An arginine, long and positively charged, projects from a helix among the largely hydrophobic side chains of this site. It belongs to the target, a putative TPR domain protein from Acaryochloris marina, which was paired with a 76-residue minibinder.

Target sequence: MRSFLEIALDKAIELDPDYVIAYFRRGTARLNLKEYPKTIADLNKVIELDPEFAAAYVSRGISYTYLMKYSRAFSDYNKAIELNREFAAAYAIRRATYVLIGNLTQGKQDIQTAAQLFKQQNIPEGYEMTINFLKQLEFSR

Starting binder: EEEEESSSDDDLKVLLKLVKFFARETNQDSFLDDEFERSLEKMGGKDAEKLREIDEEVSELEKEEEKEEEEEEEKE

In silico complex, binder last:
């Protein structure tokens, strides 16, 4: 199923096939629709055009997680953090992924790091969402 | 089984929101504006106008999705 957002981004890519942000936005829209292989294809293009685009690695990692390709998922999360040590969301997502696959002990420091980064960057909604989500995940375990 | 699928869908929505916070930070970054301007410079006037219109359409669609998500959360 294709969204209006995906259709609009197809047109942008036809006009400029090297428009990195259009591929990232289309990959995000496809991920929201759970189209994981198509998401990965778009994010592979983003990374080909800009190998230092940290958010693309995180989004590809999420796609790999839902395809049960966990080793590749964590490799992508780690790469995103290597590229940007202040990427609060990447830490939160790496911890959340450990919890999702049943590993409640790994990545605990990532919660603290993500929370501190969201506070330092003045994104309080990110902090609150991270804490509440991880509590919910750990509770359901 | 239904409980597992529902939890997985809810988890994905939260993960997507976390990525969107970073994407908003990146959209405010001059680097992303530079990429858009470089794309416009590569094309002619009519194609550049088309791309600006598409970028506006994408931005409005993204805002509509955020608004729908907020309204769903408020109903809880």
């Amino acid at each position: 199923m294709r969204s209006f957002l995906e259709i609009a981004l197809d047109k942008a890519i036809e006009l400029d096939p090297d428009y990195v942000i259009a591929y990232f936005r289309r990959g995000t829209a496809r991920l929201n629709l759970k189209e994981y292989p198509k998401t990965i294809a778009d994010l592979n293009k983003v990374i080909e055009l800009d190998p230092e685009f940290a958010a693309a690695y995180v989004s590809r990692g999420i796609s790999y997680t839902y395809l049960m390709k966990y080793s590749r998922a964590f490799s992508d999360y780690n790469k995103a953090i290597e590229l940007n040590r202040e990427f609060a969301a990447a830490y939160a997502i790496r911890r959340a992924t450990y919890v999702l696959i049943g590993n409640l002990t790994q990545g605990k420091q990532d919660i603290q790091t993500a929370a501190q980064l969201f506070k330092q960057q003045n994104i309080p909604e990110g902090y609150e969402m991270t804490i509440n989500f991880l509590k919910q995940l750990e509770f359901s375990r | 089984e239904e409980e597992e699928e529902s939890s997985s869908d809810d988890d994905l929505k939260v993960l997507l929101k976390l990525v969107k916070f970073f994407a908003r930070e990146t959209n405010q970054d001059s680097f992303l504006d530079d990429e858009f301007e470089r794309s416009l410079e590569k094309m002619g006037g009519k194609d550049a106008e088309k791309l600006r219109e598409i970028d506006e359409e994408v931005s409005e669609l993204e805002k509509e999705e955020e608004k729908e998500e907020e309204e769903e959360e408020e109903k809880e």

Every structure and every effect on binding described here came from a computer prediction, and none was measured.

## Variant 1: Two leucines in helix 1

L12F/L18R gave a poorer predicted binder than the starting design. It exchanged one leucine for an aromatic ring and the other for a positive charge. Neither design settled into a reliable pose, so contacts could not explain the difference. The start remained the running best.

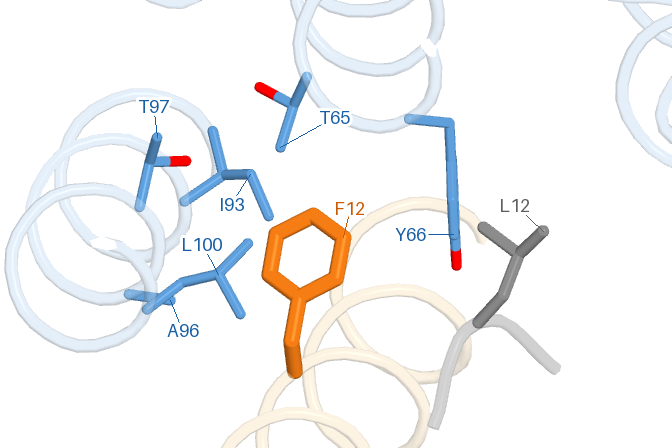
L12F near target Tyr66, Ala96 and Leu100, with the old binder overlaid on the new pose; the old side chain is gray, the new one orange and the target's residues blue. Here and below, any dashes link polar atoms that lie close in one sampled model; some don't hold up in repeat predictions, and the text doesn't count them.

## Variant 2: Two aspartates

With D11L/D47Y, the modelled interaction got weaker. Acidic side chains in binder helices 1 and 3 became larger and more hydrophobic, but the binder's placement remained too uncertain to suggest a reason.

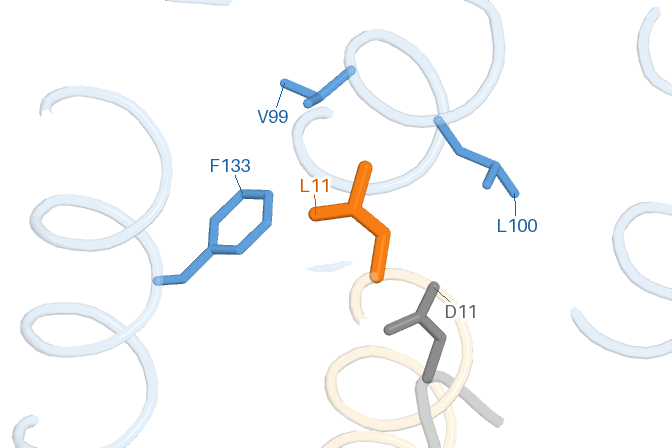
D11L near target Val99, Leu100 and Phe133, with the old binder overlaid on the new pose.

## Variant 3: Positions 36 and 39

F36Q/S39T strengthened the modelled interaction and became the running best. A credible pose now emerged, in which binder Thr39 rested against the target's Tyr19 and binder Gln36 grazed Tyr19 and Ile21. Threonine's extra methyl group may have suited the tyrosine ring, although the two helix 2 substitutions were never tested apart.

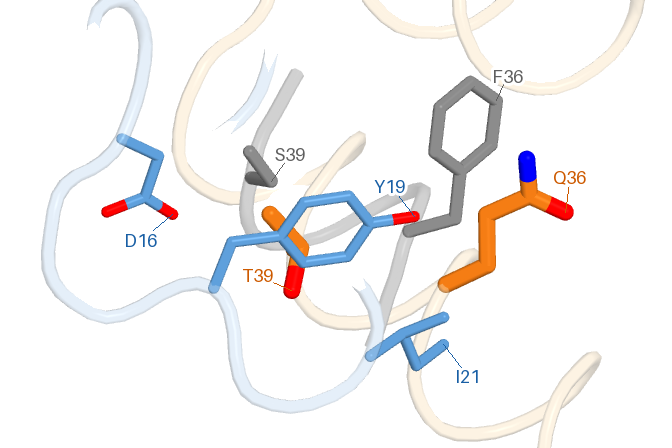
S39T and F36Q beside target Asp16, Tyr19 and Ile21.

## Variant 4: Aromatics at 11 and 62

D11Y/E62W was a poorer predicted binder than the new running best. Binder Asp11 had lain against the target's Val99 and Leu100, while binder Glu62 had touched target Leu5 and formed a salt bridge with target Arg25. The variant had no dependable pose, perhaps because one or both rings were too bulky.

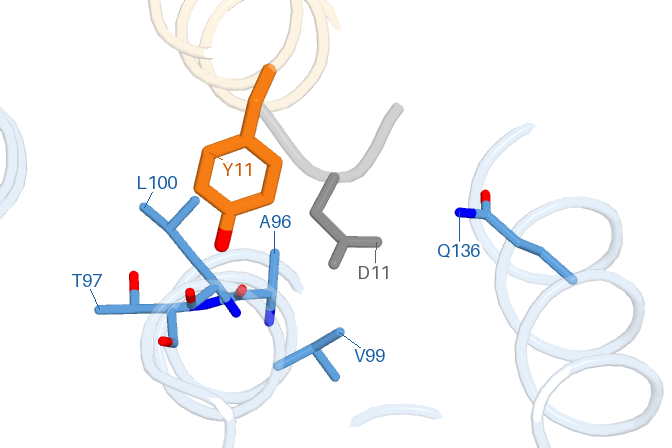
D11Y near target Val99, Leu100 and Gln136, with the variant overlaid on the earlier pose.

## Variant 5: One substitution in each helix

The modelled interaction got much weaker with L18N/M43W/S59L. Binder Leu18 had nestled against the target's Ala92, Ile93 and Met129, binder Met43 had met target Leu15, and binder Ser59 had hydrogen-bonded to target Arg25. No clear pose survived. A polar amide in Leu18's greasy surroundings was a plausible cause, though not an isolated one.

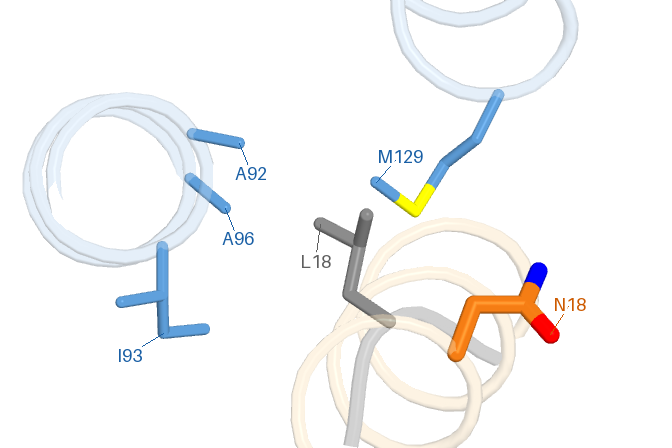
L18N among target Ala92, Ile93, Ala96 and Met129.

## Variant 6: The middle of helix 3

L51S/D55E/E57Y weakened the modelled interaction. Binder Leu51 had covered the target's Ala12, Leu15 and Tyr19, binder Asp55 had hydrogen-bonded to that tyrosine, and binder Glu57 had only brushed target Ala8. The new pose was unreliable. Serine probably offered too little hydrophobic surface, and the longer glutamate may have misplaced the hydrogen bond.

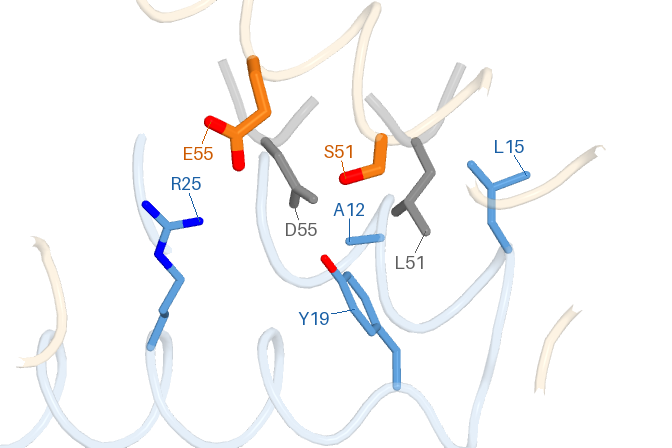
L51S and D55E near target Ala12, Leu15, Tyr19 and Arg25, with the variant overlaid on the earlier pose.

## Variant 7: Two valines

V14I/V58L also made a poorer predicted binder. Binder Val14 had leaned on the target's Phe133, and binder Val58 had fitted among the target's Leu5, Leu9 and Arg25. Each substitution added just one carbon, yet the pose became uncertain, suggesting that at least one site had little spare room.

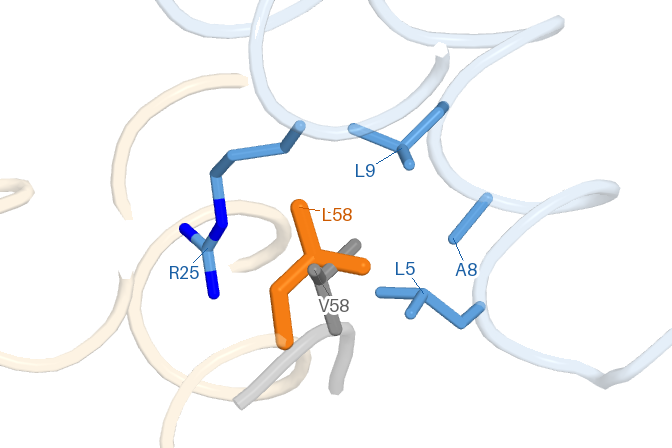
V58L among target Leu5, Ala8, Leu9 and Arg25.

## Variant 8: Positions 51 and 65

L51Q/E65K produced a much poorer predicted binder, with no trustworthy pose. Binder Glu65 had scarcely reached target Leu5, whereas binder Leu51 had been well packed. Both polar replacements of Leu51 thus came in variants that fared worse, pointing to a need for hydrophobic contact there, although neither was tested alone.

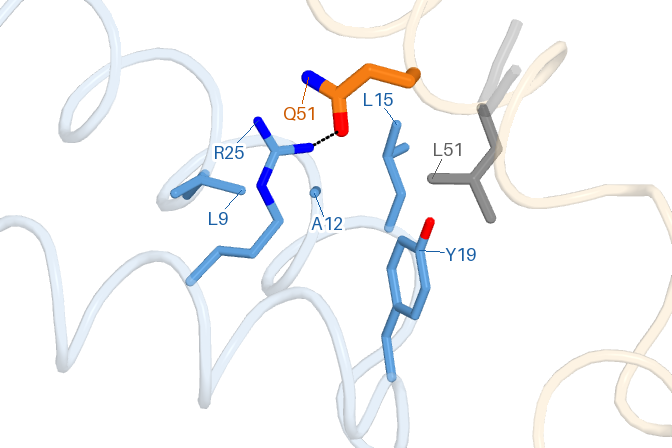
L51Q beside target Leu9, Ala12, Leu15 and Tyr19.

## Variant 9: Positions 23 and 62

A23Q/E62I made the modelled interaction much stronger and was carried forward. Where binder Ala23 had hardly reached the target's Thr28, glutamine lay against it and hydrogen-bonded to target Asn32. Binder Ile62 gave up glutamate's salt bridge but packed against the target's Leu5 and Arg25, whose long aliphatic stem can serve as a hydrophobic surface.

Elsewhere, binder Leu15 gained contact with target Ala96, while binder Ser59 lost its hydrogen bond and binder Leu12 and Leu18 lost some packing. Either substitution, or both, could have driven the gain.

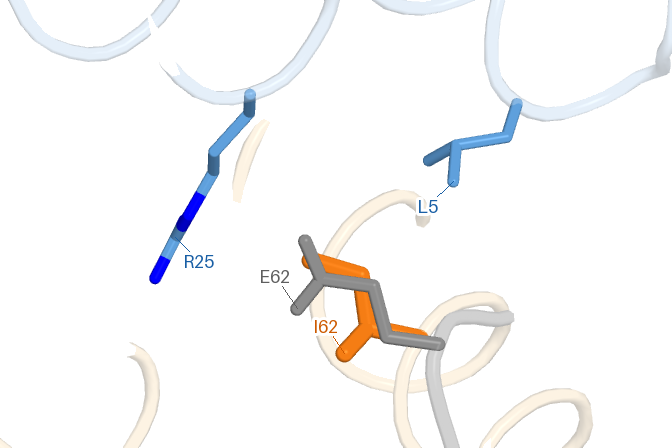
E62I beside target Leu5 and Arg25.

## Variant 10: Positions 23 and 50

Q23D/K50I was a far poorer predicted binder. The shorter binder Asp23 kept the hydrogen bond to target Asn32 but left target Thr28, and binder Ile50 lost lysine's contact with target Leu15. Binder Asp55 also abandoned target Tyr19 for a salt bridge with target Arg25. That new charge pair apparently could not repay the lost contacts.

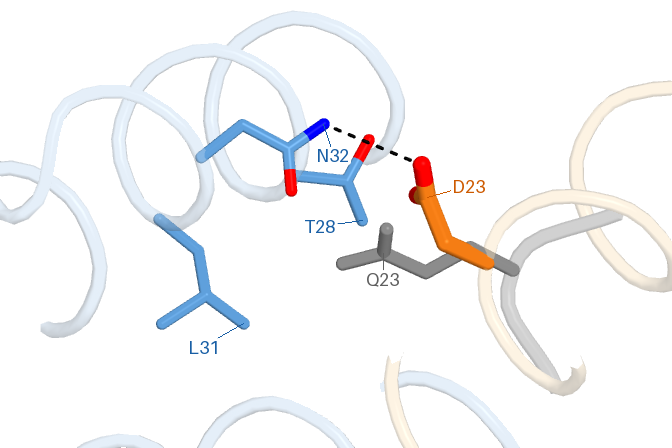
Q23D beside target Thr28, Leu31 and Asn32.

## Variant 11: Positions 31 and 32

The modelled interaction got stronger with F31K/L32I, which became the running best. Binder Phe31 and Leu32 had both rested on the target's Phe53. Now binder Lys31 only skimmed target Asp50 and Phe53, and binder Ile32 kept to target Ile21. Meanwhile, binder Gln36 settled onto target Tyr19 and Ile21 and hydrogen-bonded to the tyrosine. Since the substituted positions lost packing, the benefit may have come from helix 2 seating differently.

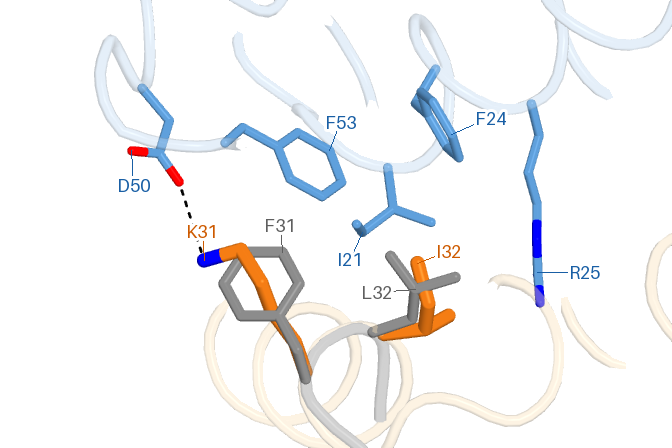
L32I and F31K near target Ile21, Phe24, Asp50 and Phe53.

## Variant 12: Positions 19, 55 and 59

V19I/D55N/S59D was a better predicted binder and took over as the running best. Binder Ile19 retained valine's contact with the target's Ile62 and reached target Tyr66 too. Binder Asn55 preserved the packing and hydrogen bond at target Tyr19, and binder Asp59 made a salt bridge with target Arg25, where serine no longer had a steady partner.

Moving the negative charge one helical turn plausibly served both the tyrosine and the arginine, although the three effects were inseparable. The gain came despite binder Gln36 losing its hydrogen bond and binder Leu16 leaving target Tyr66.

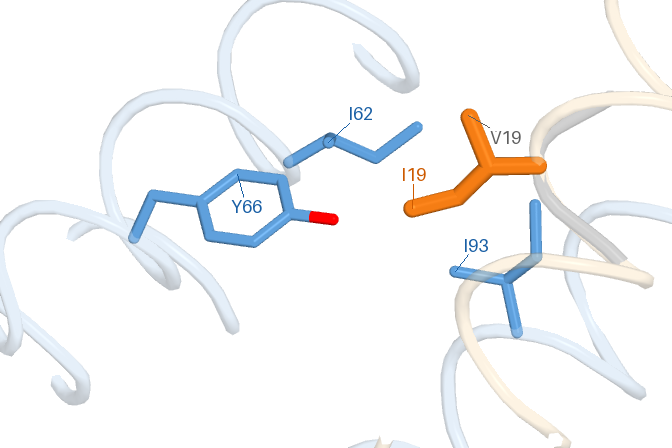
V19I beside target Ile62, Tyr66 and Ile93.

## Variant 13: Positions 22 and 55

F22L/N55V greatly weakened the modelled interaction. Binder Phe22 had filled a pocket lined by the target's Ala55, Val58, Ile62, Phe87, Ala89 and Ile93. Leucine kept only the last two and shifted toward target Ala92 and Phe118, while neighboring helix 1 contacts rearranged. Binder Val55 still touched target Tyr19 but could not hydrogen-bond to it. Either loss might have been responsible.

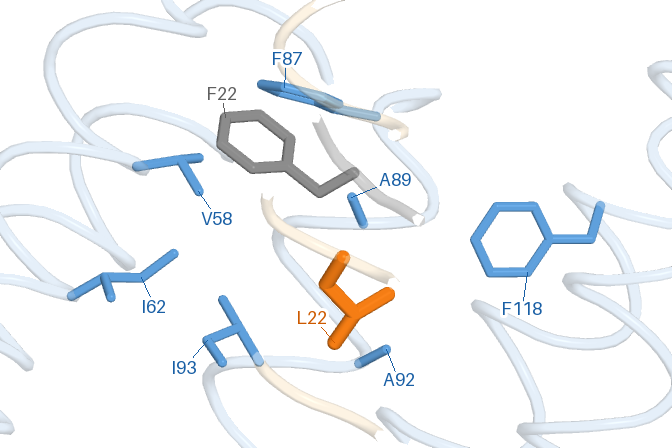
F22L among target Val58, Ile62, Phe87, Ala89, Ile93 and Phe118.

## Variant 14: Charges at 10 and 11

D10K/D11R left the modelled interaction essentially unchanged, and the running best stood. Binder position 10 lost a faint contact with target Gln136. Binder Arg11 lost aspartate's salt bridge to target Arg141, but stayed against target Val99 and Leu100 and hydrogen-bonded to the Val99 backbone. One polar interaction seemingly replaced another.

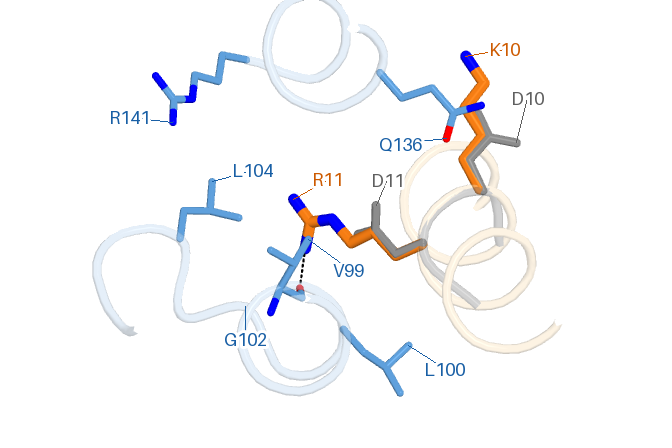
D11R and D10K near target Val99, Leu100, Gln136 and Arg141.

## Variant 15: Positions 12, 22 and 70

L12K/F22Y/E70A was a comparable predicted binder and was not retained. Binder Tyr22 kept phenylalanine's pocket contacts and added hydrogen bonds to the target's Ser59 and Ala55 backbone. Binder Lys12 lay on target Leu100, which leucine had only grazed, and position 70 stayed clear of the target. The hydrogen bonds may merely have offset the cost of burying a hydroxyl.

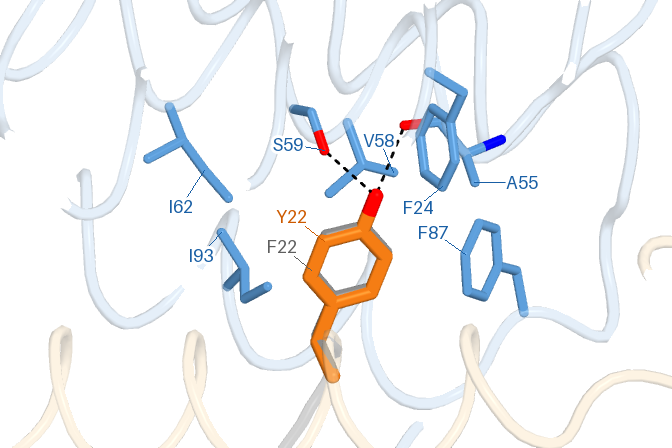
F22Y among target Ala55, Val58, Ser59, Ile62 and Phe87.

## Variant 16: Positions 22, 47 and 61

With F22Y/D47K/L61E, the modelled interaction held about level, so nothing was carried forward. Binder Tyr22 made the same hydrogen bonds, again without evident benefit. Binder Lys47, like aspartate, just brushed target Leu15. Binder Glu61 maintained leucine's contacts with target Phe4 and Leu5, presumably through its methylene groups.

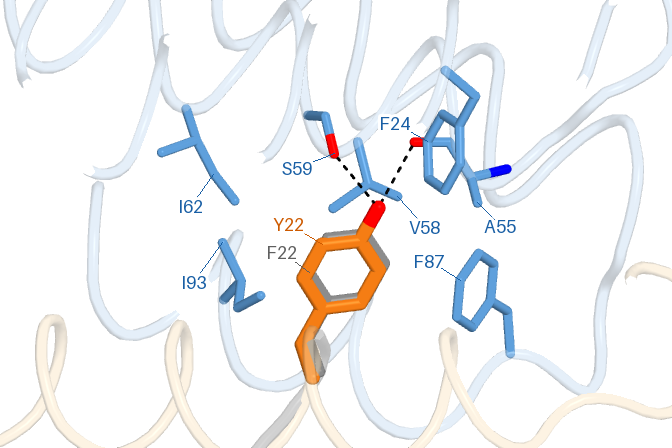
F22Y beside target Phe24, Ala55, Ser59 and Ile93.

## Variant 17: Positions 11 and 76

D11R/E76Q made no appreciable difference to the modelled interaction and was set aside. The binder's terminal residue had no steady target contact in either form, making this nearly a clean test of Arg11. It again traded the salt bridge with target Arg141 for a hydrogen bond to the target's Val99 backbone, suggesting that either charge would serve.

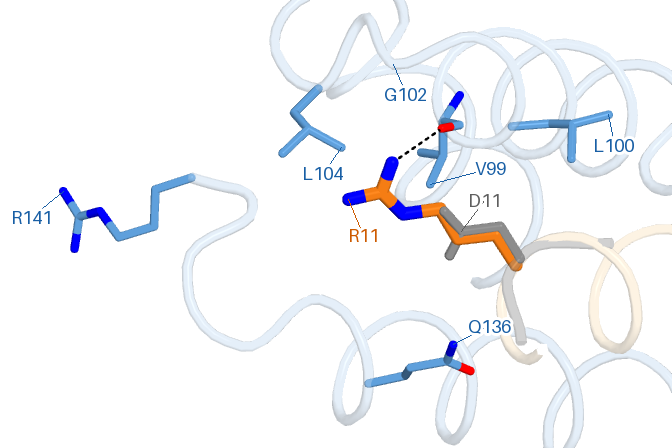
D11R near target Val99, Leu100 and Arg141.

## Variant 18: Glutamates in helix 3

K50E/L61E was about as good a predicted binder as the running best, which stayed in place. Binder Glu50 lay on target Leu15 as lysine had, and binder Glu61 again met target Phe4 and Leu5. Binder Asp47 and Glu57 gained packing on target Leu15 and Phe4, respectively. Position 50 seemed to need a long, flexible side chain more than a particular charge.

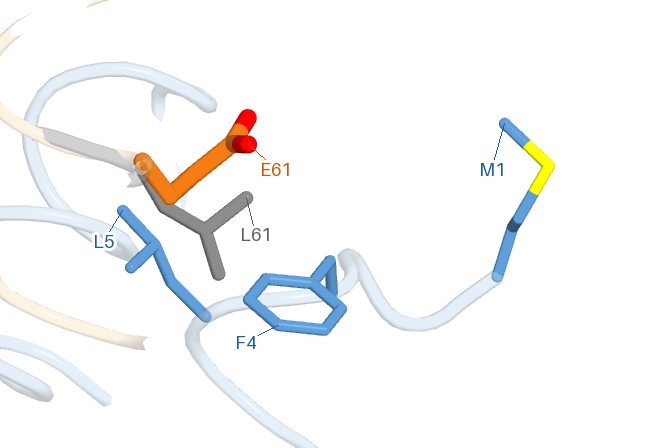
L61E beside target Met1, Phe4 and Leu5.

## Variant 19: Positions 15 and 22

L15F/F22Q left the modelled interaction much as it was and was not adopted. Binder Leu15 had packed only on target Ala96, whereas phenylalanine also spread across the target's Ile62, Thr65, Tyr66 and Leu100. Binder Gln22 held just the Phe87, Ala89 and Ile93 side of the target's pocket. The new ring may have compensated for the old one. Phe22 was evidently replaceable in this setting, so the large drop with F22L/N55V could not simply be blamed on its removal.

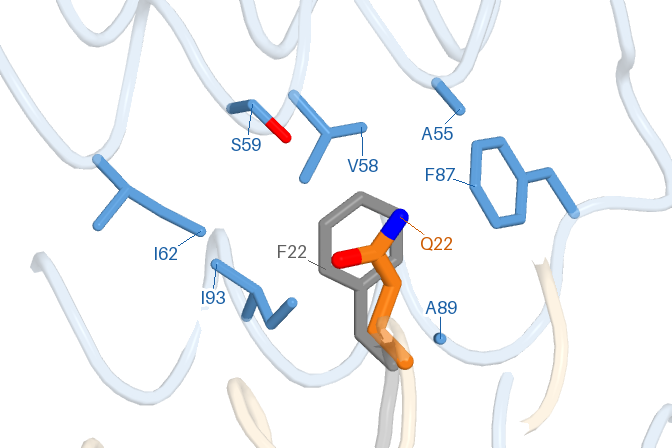
F22Q among target Ala55, Ile62, Phe87, Ala89 and Ile93.

## The resulting design

The best design overall was variant 12, carrying V19I/A23Q/F31K/L32I/F36Q/S39T/D55N/S59D/E62I. It was a far better predicted binder than the start, and its interface was modelled with confidence.

Final binder: EEEEESSSDDDLKVLLKLIKFFQRETNQDSKIDDEQERTLEKMGGKDAEKLREINEEVDELIKEEEKEEEEEEEKE

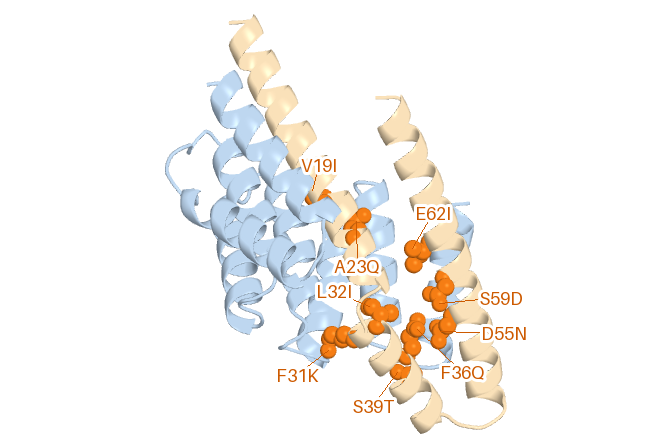
The whole final complex, with the target pale blue, the binder pale orange and side chains that differ from the start as orange spheres.

## What the target wants

The predictions favored an extended hydrophobic interface with well-placed polar partners, though combined substitutions left individual preferences as inferences. In binder helix 1, Val14, Leu15, Leu18 and Ile19 supplied aliphatic packing, and Phe21 covered the target's Phe118, Ile123 and Met129. An aromatic ring at binder position 22 suited the pocket around target Val58 and Phe87. Binder Gln23 reached both Thr28 and Asn32 of the target, and binder Arg24 paired with target Glu125.

Around the target's Tyr19 and Ile21, the predictions favored binder Ile32, Gln36 and Thr39, hydrophobic Leu51, and a short hydrogen-bonding side chain at 55. Binder Lys31 ultimately paired with target Asp50. The target's Arg25 was best served by both kinds of chemistry, a carboxylate from binder Asp59 and aliphatic packing from binder Val58 and Ile62.

Binder positions 11, 47 and 50 tolerated either charge, and 61 accepted glutamate. The predictions argued against polar residues at 18 or 51, bulky rings at 11 or 62, enlarging both valines at 14 and 58, shortening 23 and 50 together, and losing the hydrogen bond from 55 along with the ring at 22. Extra hydrogen bonds or salt bridges did not by themselves ensure a better predicted binder.